Substitutions in an antibody Fv modeled against TusB

Target, the sulfurtransferase complex subunit TusB from Gammaproteobacteria: MQLHILNSSASLSRCQSSISDTDSIILIEDAVVLSTSILQKVSASIAVFALNDDLARRGINPPDRIKALSFSEFVDLCADHTQCLSW

Starting Fv: VH: QVQLVQSGAEVKKPGASVKVSCKASGYNMRTHYIEWVRQAPRQGLEWMGEILQLFSSLRLNQKFKDRVTMTRDTSTSTVYMELSSLRSEDTAVYYCARLDNQYGFLYWGQGTLVTVSS VL: DIVMTQTPLSLSVTPGQPASISCRSSQSVVDSDGLNFLYWYLHKPGQPPQLLIYEASNRLSGVPDRFSGSGSGTDFTLKISRVEAEDVGVYYCMQSMNKPLTFGGGTKVEIK

This is the structural model for those sequences.
């Protein structure tokens, strides 16, 4: 189970072929703009999160399906996965 | 295979509490919401709330907020729903289900009948 | 809360004849991308609900093509082109646009 950390609006296209159905995604930094569209672009089995501070700084309200995480929750998410990959 | 297996049927008296378990397999339960839905006789389906196991993040239907507790056991991939101060109208089949991004409630537990009678 | 209103409350259908079930939401369940957070389920006693249609119009793999969903925004329809004995049960619409997640009141379909 891998956690994919996306930090820009282009990150999804770079990682998409590497995502398996057991993986998770977190949106940080500029990638939080993807929160309005990403659920239609990835498998329904993939959990998607976003960093709350990055959403708030950009005035973005994510869909209910995307939980906004505190930084401490982001650390816990990383610890729940066998590997974390930045894109 | 995604699978949700619930605890067995229960008979309770008014004023008691009931705790229903839902054990997940075939996916990472910790990063997905588990939803609780019930159906009383002669009534439709009713969403009770949800838990995201990794963070113990809860959202509860306002109707049940004072009587429902949801908890988890991370070591057994199990979540629990506890309904307190039971009334006869709480007689229902209680389901756990996984809410998917695209498919809604695709995977359901087998259901747990809770009967509240004097 | 988004109220989901289904009509009719029950249908008694001659085998092989069509059935149509309406679901109306009190608020829009379509997002800015045109995605409808609207689902149709069939519930038979003793079994968990079965997903038939997701996102208003998409048939789940394995669901017979006699089932079709249509509509957008607030008005939705489930059609069964030819009702068969296995289609008996209670049909529910459900929205996942907002919490609480809410279901319609159900439509009981029977064979006469």
């Amino acid at each position: 189970m891998q956690l994919h950390i996306l930090n820009s609006s282009a990150s999804l296209s770079r990682c998409q072929s590497s995502i398996s159905d057991t993986d998770s995604i977190i949106l940080i930094e500029d990638a939080v703009v993807l929160s309005t569209s990403i659920l239609q672009k990835v498998s329904a089995s993939i959990a998607v999160f976003a960093l709350n501070d990055d959403l708030a700084r950009r005035g973005i309200n994510p869909p209910d399906r995307i939980k906004a995480l505190s930084f401490s929750e982001f650390v816990d998410l990383c610890a729940d996965h066998t590997q974390c990959l930045s894109w | 295979q995604v699978q949700l297996v619930q605890s067995g049927a229960e008979v309770k008296k008014p004023g008691a509490s009931v705790k229903v378990s839902c054990k997940a397999s075939g996916y990472n339960m910790r990063t997905h919401y588990i939803e609780w839905v019930r159906q009383a006789p002669r009534q439709g389906l009713e969403w009770m709330g949800e838990i995201l196991q990794l963070f113990s993040s809860l959202r509860l239907n306002q109707k049940f907020k004072d009587r429902v507790t949801m908890t988890r056991d991370t070591s057994t991939s199990t979540v629990y729903m506890e309904l307190s101060s039971l009334r006869s109208e709480d007689t229902a089949v209680y389901y756990c289900a996984r809410l998917d991004n695209q498919y809604g409630f695709l995977y359901w537990g087998q259901g747990t009948l809770v009967t509240v009678s004097s | 809360d988004i109220v989901m209103t289904q009509t009719p409350l029950s249908l008694s259908v001659t085998p092989g004849q069509p059935a149509s079930i309406s679901c109306r939401s009190s608020q829009s369940v379509v997002d800015s991308d045109g995605l409808n957070f609207l689902y149709w389920y069939l519930h038979k006693p003793g079994q968990p609900p079965q997903l038939l249609i997701y996102e208003a119009s998409n048939r789940l793999s394995g669901v017979p093509d006699r089932f079709s969903g249509s509509g957008s925004g607030t008005d939705f329809t489930l059609k069964i082109s030819r009702v068969e004995a296995e289609d008996v049960g209670v049909y529910y619409c459900m929205q996942s646009m907002n919490k609480p997640l809410t279901f319609g009141g159900g439509t009981k379909v029977e064979i006469k």

The site on TusB includes an acidic helix (Glu73, Asp76, Asp80), a hydrophobic patch (Phe49, Leu69, Leu77), a charged stretch (Asp64, Arg65, Lys67) and a helix-to-loop segment from Leu39 to Ile46. Numbering is sequential along each chain. Antibody residues are labeled heavy-chain or light-chain, and unlabeled residues belong to the target. All structures here are computed, so every effect on binding is a prediction rather than a measurement.

Round 1. Heavy-chain R30K/N101D is applied to the starting design. The arginine forms a salt bridge with Asp80, while the asparagine touches Leu39 and Ala44 and hydrogen-bonds to the Ile46 backbone. The pair is predicted to diminish binding sharply, and the starting design remains the current lead. The variant cannot be placed reliably on the target, so its contacts are unknown. One possible cause is that aspartate lacks the amide that lets asparagine donate a hydrogen bond.

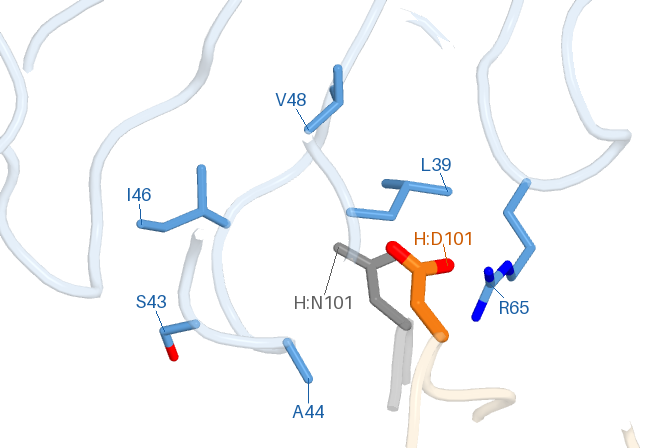
Heavy-chain N101D, with the old side chain in gray, the new one in orange, and target residues including Leu39, Ala44 and Ile46 in blue. The close-ups each come from a single predicted structure, whose polar contacts are dashed; a bond that most other predictions lack is treated as absent in the text.

Round 2. Heavy-chain T31Y/L54R/Y103L replaces a threonine touching Phe49, a leucine against Leu77 and Asp80, and a tyrosine on Ala44. The set is predicted to boost binding and becomes the current lead. Heavy-chain Tyr31 spans Ala47, Phe49, Leu77, Asp80 and His81 and hydrogen-bonds to Asp80. Heavy-chain Arg54 forms a salt bridge with Asp80, while heavy-chain Leu103 has no consistent partner. Wider coverage of the patch and complementary charge probably help, although their shares cannot be separated.

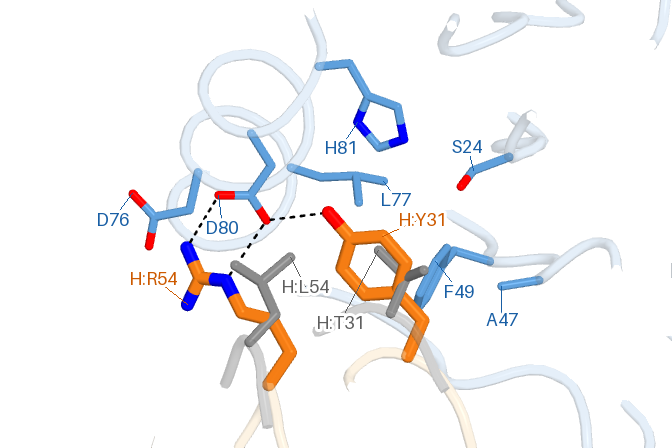
Heavy-chain T31Y/L54R with target Phe49, Leu77, Asp80 and His81.

Round 3. Heavy-chain S57K changes a CDR-H2 serine that rests against Lys67. A boost in binding is predicted, and the substitution is carried forward. The new lysine forms a salt bridge with Glu73, and heavy-chain Tyr33 picks up contact with Lys67. The likely benefit is a long, positive side chain that reaches another carboxylate on the acidic helix.

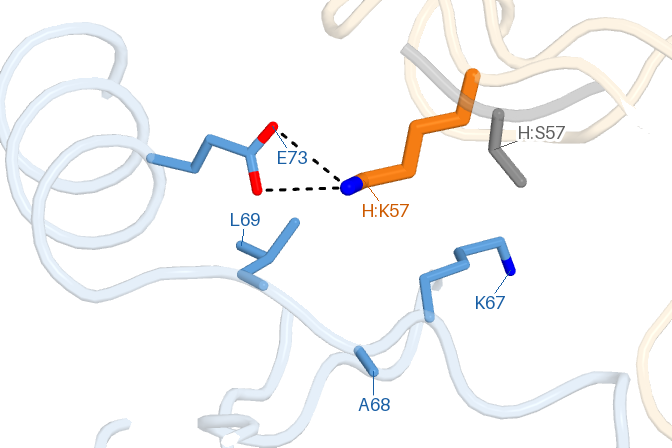
Heavy-chain S57K with target Lys67, Leu69 and Glu73.

Round 4. Heavy-chain R54L is combined with light-chain L35I/K99Y. The outgoing arginine pairs with Asp80, the leucine touches Gln40, and the lysine pairs with Asp64. These substitutions are predicted to diminish binding greatly and are dropped. Heavy-chain Leu54 only grazes Leu77 and Asp80, light-chain Ile35 keeps the Gln40 contact, and light-chain Tyr99 lies against Asp64. The lost salt bridges plausibly account for the decline, even though heavy-chain Arg30 now pairs with Asp80.

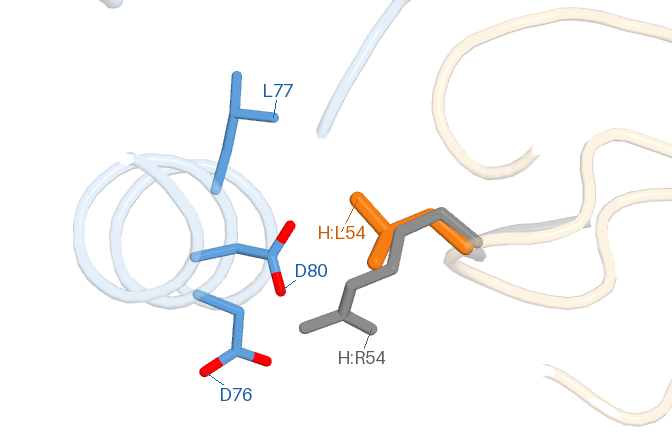
Heavy-chain R54L with target Asp76, Leu77 and Asp80.

Round 5. Heavy-chain R54L/N101L replaces the arginine paired with Asp80 and the asparagine that touches Leu39 and Ala44 and hydrogen-bonds to the Ser43 and Ile46 backbone. Predicted binding is much diminished, so the current lead stands. Heavy-chain Leu54 touches Asp80, and heavy-chain Leu101 meets Leu39, Ala44 and Val48. Nonpolar contact appears to be a poor exchange for the salt bridge and side-chain hydrogen bonds, though either substitution could dominate.

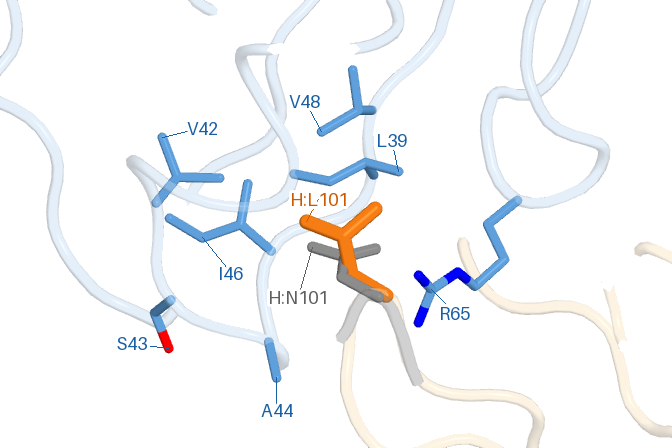
Heavy-chain N101L with target Leu39, Ser43, Ala44, Ile46 and Val48.

Round 6. Heavy-chain R54E/D100G/Q102L alters the same arginine, an aspartate whose backbone hydrogen-bonds to Arg65, and a glutamine that brushes Arg65. The combination is predicted to diminish binding strongly and is set aside. Heavy-chain Glu54 sits near Asp80, which loses its packing against heavy-chain Tyr31. Heavy-chain Gly100 scarcely reaches Arg65, while heavy-chain Leu102 meets Leu39 and Gln40. Repulsion between the carboxylates is a likely contributor.

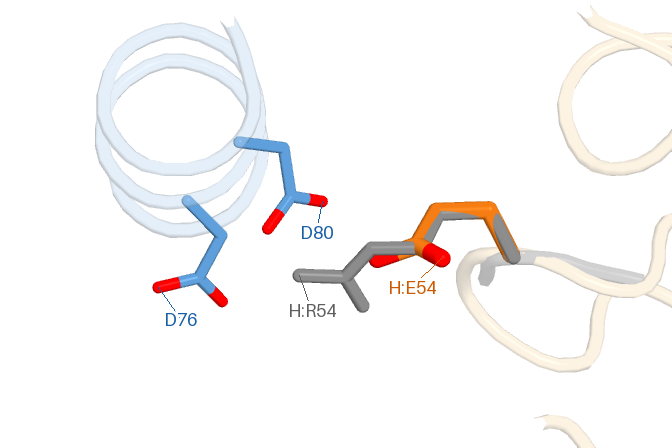
Heavy-chain R54E with target Asp76 and Asp80.

Round 7. Heavy-chain Y31V/R54N accompanies light-chain D33H. The tyrosine covers the hydrophobic patch, both it and the arginine engage Asp80, and the aspartate lightly touches Thr36 and Ser37. The current lead is retained, as the set is predicted to diminish binding severely. No dependable model of the complex emerges, so a loss of anchoring around Asp80 is only a conjecture.

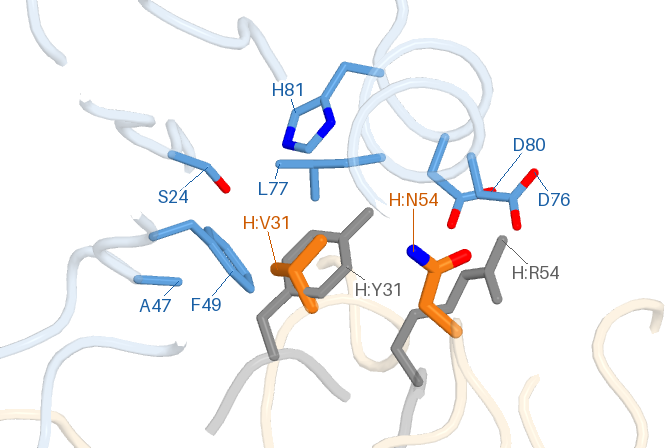
Heavy-chain Y31V/R54N with target Phe49, Leu77 and Asp80.

Round 8. Heavy-chain Y31I alone replaces the tyrosine that contacts Ala47, Phe49, Leu77, Asp80 and His81. It is predicted to diminish binding sharply and is not kept. Isoleucine reaches only Ala47 and Phe49, the hydrogen bond to Asp80 disappears, and heavy-chain Phe55 loses contact with Phe49. Hydrophobicity alone seems insufficient here, where tyrosine offers both the reach of a ring and a hydroxyl group.

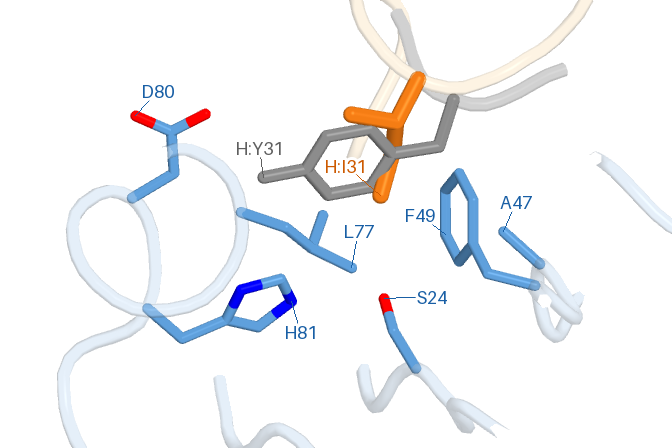
Heavy-chain Y31I with target Ala47, Phe49, Leu77, Asp80 and His81.

Round 9. Light-chain F37Y/M97L/N98K changes a phenylalanine with no persistent target contact, plus a methionine and an asparagine that skim Asp64. Together they are predicted to boost binding, and all three enter the current lead. Light-chain Tyr37 lies against Arg65, while the other two new residues make no lasting contact. Heavy-chain Asn101 gains a backbone-to-backbone hydrogen bond with Ala44. These gains may outweigh heavy-chain Glu50 approaching the like-charged Asp64 and heavy-chain Tyr31 leaving Ala47.

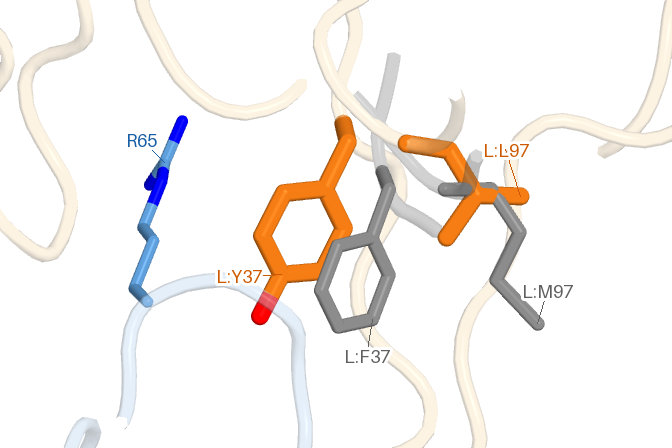
Light-chain F37Y/M97L with target Arg65.

Round 10. Heavy-chain K57T and light-chain K99Y replace lysines paired with Glu73 and Asp64, respectively. The prediction is greatly diminished binding, and both lysines stay. The threonine hydrogen-bonds to Lys67, and the tyrosine touches Asp64 and hydrogen-bonds to Arg65. Heavy-chain Arg59 also loses its salt bridge with Asp64. The new hydrogen bonds apparently cannot make up for the missing charge pairs.

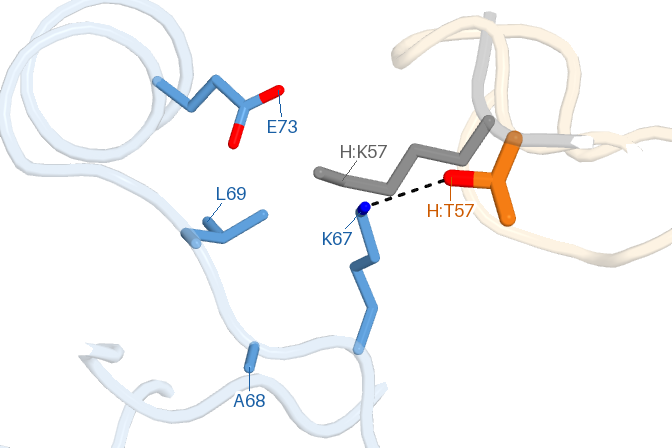
Heavy-chain K57T with target Lys67 and Glu73.

Round 11. Heavy-chain K57T is joined by light-chain Y54W/K99Y, changing the same lysines and a framework tyrosine with no regular target contact. This set is also predicted to diminish binding greatly and is discarded. The threonine again bonds to Lys67, light-chain Tyr99 rests on Asp64, and the tryptophan finds no stable partner. The repeated result points to the lysine substitutions without distinguishing between them.

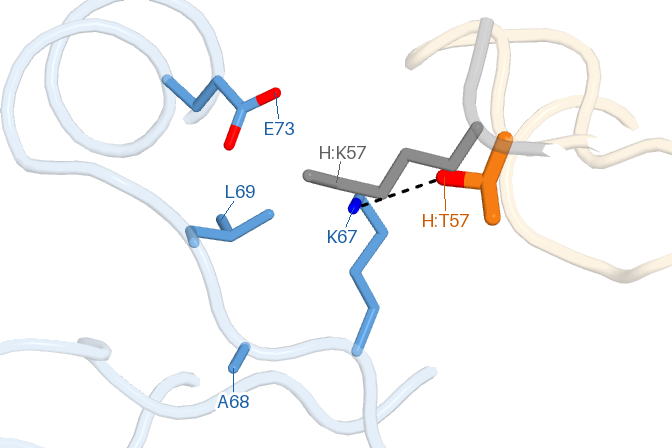
Heavy-chain K57T with target Lys67, Ala68, Leu69 and Glu73.

Round 12. Heavy-chain Y31T/K57D and light-chain Y37F replace the tyrosine on the hydrophobic patch, the lysine paired with Glu73 and the tyrosine against Arg65. Binding is predicted to diminish steeply, leaving the current lead unchanged. Heavy-chain Thr31 touches only Phe49, heavy-chain Asp57 forms a salt bridge with Lys67, and light-chain Phe37 still meets Arg65. Reduced coverage of the patch, as in round 8, and loss of the Glu73 pairing probably outweigh the new bridge.

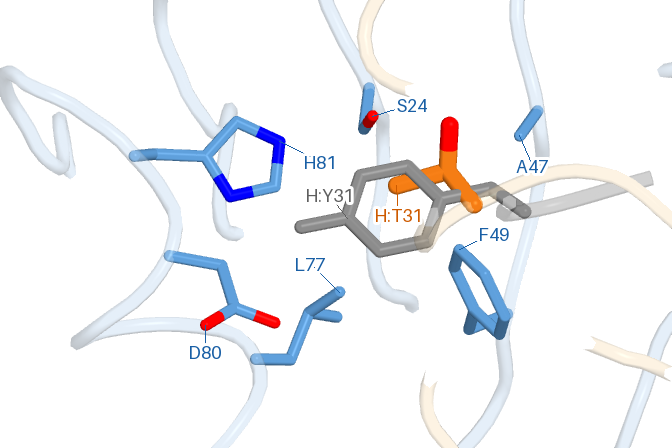
Heavy-chain Y31T with target Phe49, Leu77, Asp80 and His81.

Round 13. Heavy-chain Q102I is paired with light-chain S96G. The glutamine makes only glancing contact with Leu39, Gln40, Val42, Ala44 and Arg65, and the serine hydrogen-bonds to Arg65. The pair is predicted to boost binding and is adopted. Isoleucine settles against Leu39, and glycine bonds to Arg65 through its backbone. Light-chain Asp31 gains contacts with Pro63 and the Asp64 backbone, and the backbone of heavy-chain Tyr31 bonds to Lys67. Firmer nonpolar packing and a closer light-chain fit may both contribute.

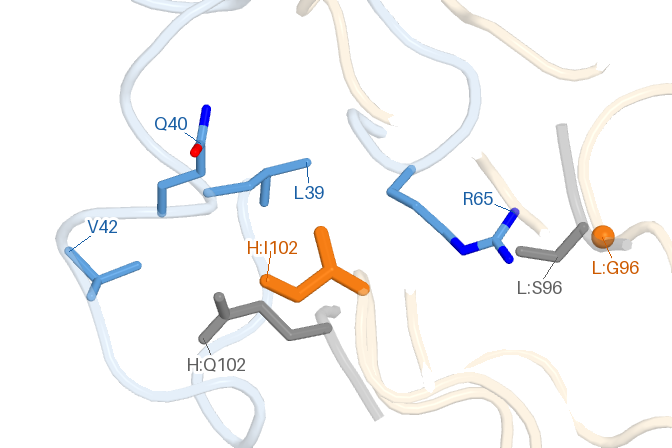
Heavy-chain Q102I and light-chain S96G with target Leu39, Gln40, Val42 and Arg65.

Round 14. Heavy-chain H32S/N101L/L103F replaces a histidine bonded to the Ser45 backbone, the asparagine bonded to the Ala44 and Ile46 backbone, and a leucine now touching Ala44. Predicted to diminish binding sharply, the set is not carried forward. Neither the serine nor the phenylalanine holds a target contact, while heavy-chain Leu101 touches Leu39, Ala44 and Arg65. Lost hydrogen bonds to the target loop are a likely cost, consistent with round 5.

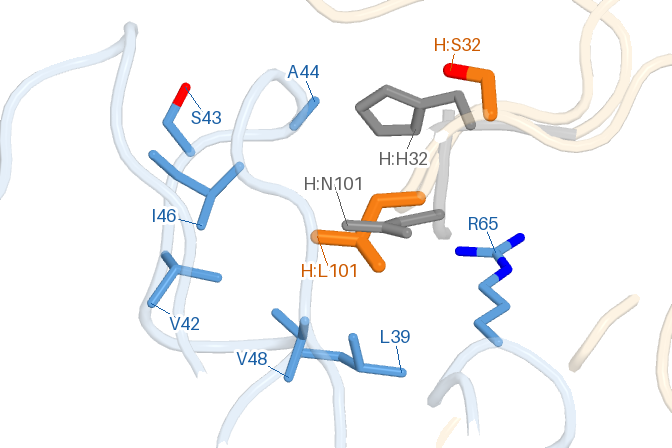
Heavy-chain H32S/N101L with target Leu39, Ala44, Ile46 and Arg65.

Round 15. Heavy-chain L99W/D100I/I102Y changes a leucine against Arg65, an aspartate grazing Ala44 and Ser45, and the isoleucine on Leu39. The set is predicted to diminish binding, though less severely than in round 14, and the current lead holds. The new residues touch Arg65, Ala44 and Leu39, respectively. Arg65 gains salt bridges with heavy-chain Glu35 and heavy-chain Glu50, but nears heavy-chain Arg59 and loses its bond to the heavy-chain Asn101 backbone. The added bulk may disturb the fit around Arg65.

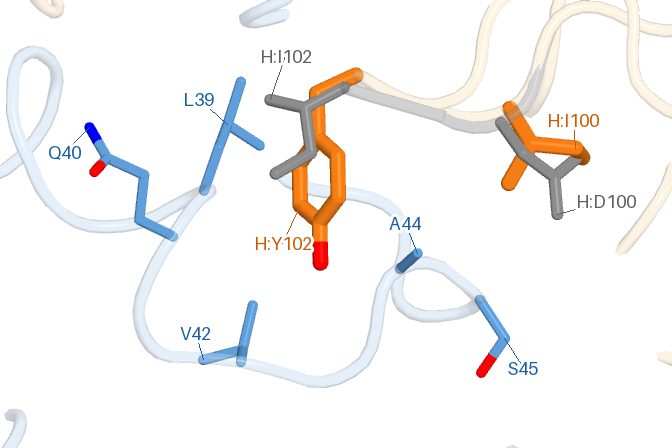
Heavy-chain D100I/I102Y with target Leu39, Ala44 and Ser45.

Round 16. Heavy-chain Y27F/R98T comes with light-chain S32E. The tyrosine contacts Asp21 and Thr22, the arginine brushes Ser45, and the serine hydrogen-bonds to the Asn61 backbone. These substitutions are predicted to diminish binding strongly and are rejected. The phenylalanine shifts to Ser45, and neither the threonine nor the glutamate engages the target consistently. Heavy-chain Asn101 also loses its bonds to the Ala44 and Ile46 backbone, suggesting that the disturbance spreads beyond the substituted positions.

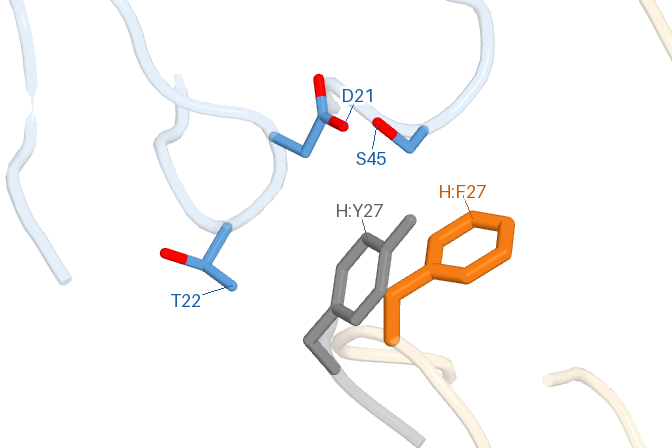
Heavy-chain Y27F with target Asp21, Thr22 and Ser45.

The best design overall is the lead from round 13, which carries heavy-chain T31Y/L54R/S57K/Q102I/Y103L and light-chain F37Y/S96G/M97L/N98K. Together these are predicted to boost binding greatly over the starting design, and the interface is modeled with confidence.

Final Fv: VH: QVQLVQSGAEVKKPGASVKVSCKASGYNMRYHYIEWVRQAPRQGLEWMGEILQRFSKLRLNQKFKDRVTMTRDTSTSTVYMELSSLRSEDTAVYYCARLDNILGFLYWGQGTLVTVSS VL: DIVMTQTPLSLSVTPGQPASISCRSSQSVVDSDGLNYLYWYLHKPGQPPQLLIYEASNRLSGVPDRFSGSGSGTDFTLKISRVEAEDVGVYYCMQGLKKPLTFGGGTKVEIK

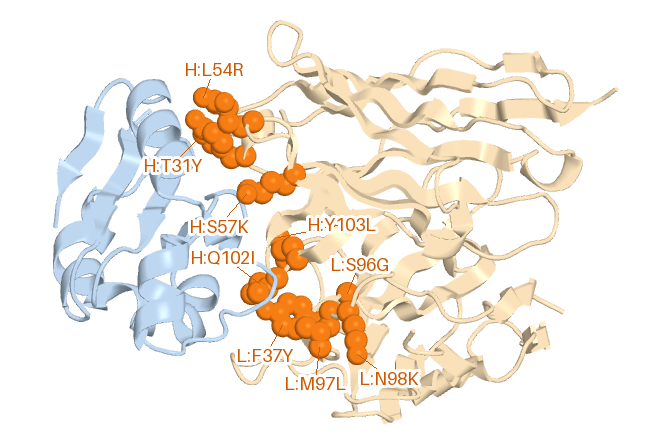
The whole final complex, with the target in pale blue, the Fv in pale orange and side chains that differ from the start as orange spheres.

The predictions favor a binder that covers the hydrophobic patch of TusB with aromatic rings and meets its acidic residues with positive charge. The clearest evidence, from single substitutions, supports heavy-chain Tyr31, which stretches from Phe49 to Asp80, and heavy-chain Lys57 opposite Glu73. Heavy-chain Phe55 shares the patch but is never varied. Combined substitutions support heavy-chain Arg54 against Asp80 and light-chain Lys99 against Asp64.

Along the Ala44 to Ile46 loop, the predictions favor polar side chains that hydrogen-bond to the target backbone, as heavy-chain His32 and heavy-chain Asn101 do. They also favor nonpolar heavy-chain Ile102 on Leu39, with light-chain Tyr37 and the compact light-chain Gly96 around Arg65, although none of these is tested alone. They argue against a smaller side chain at heavy-chain position 31, neutral or acidic replacements for the favored basic residues, leucine or aspartate at heavy-chain position 101, and extra CDR-H3 bulk near Arg65.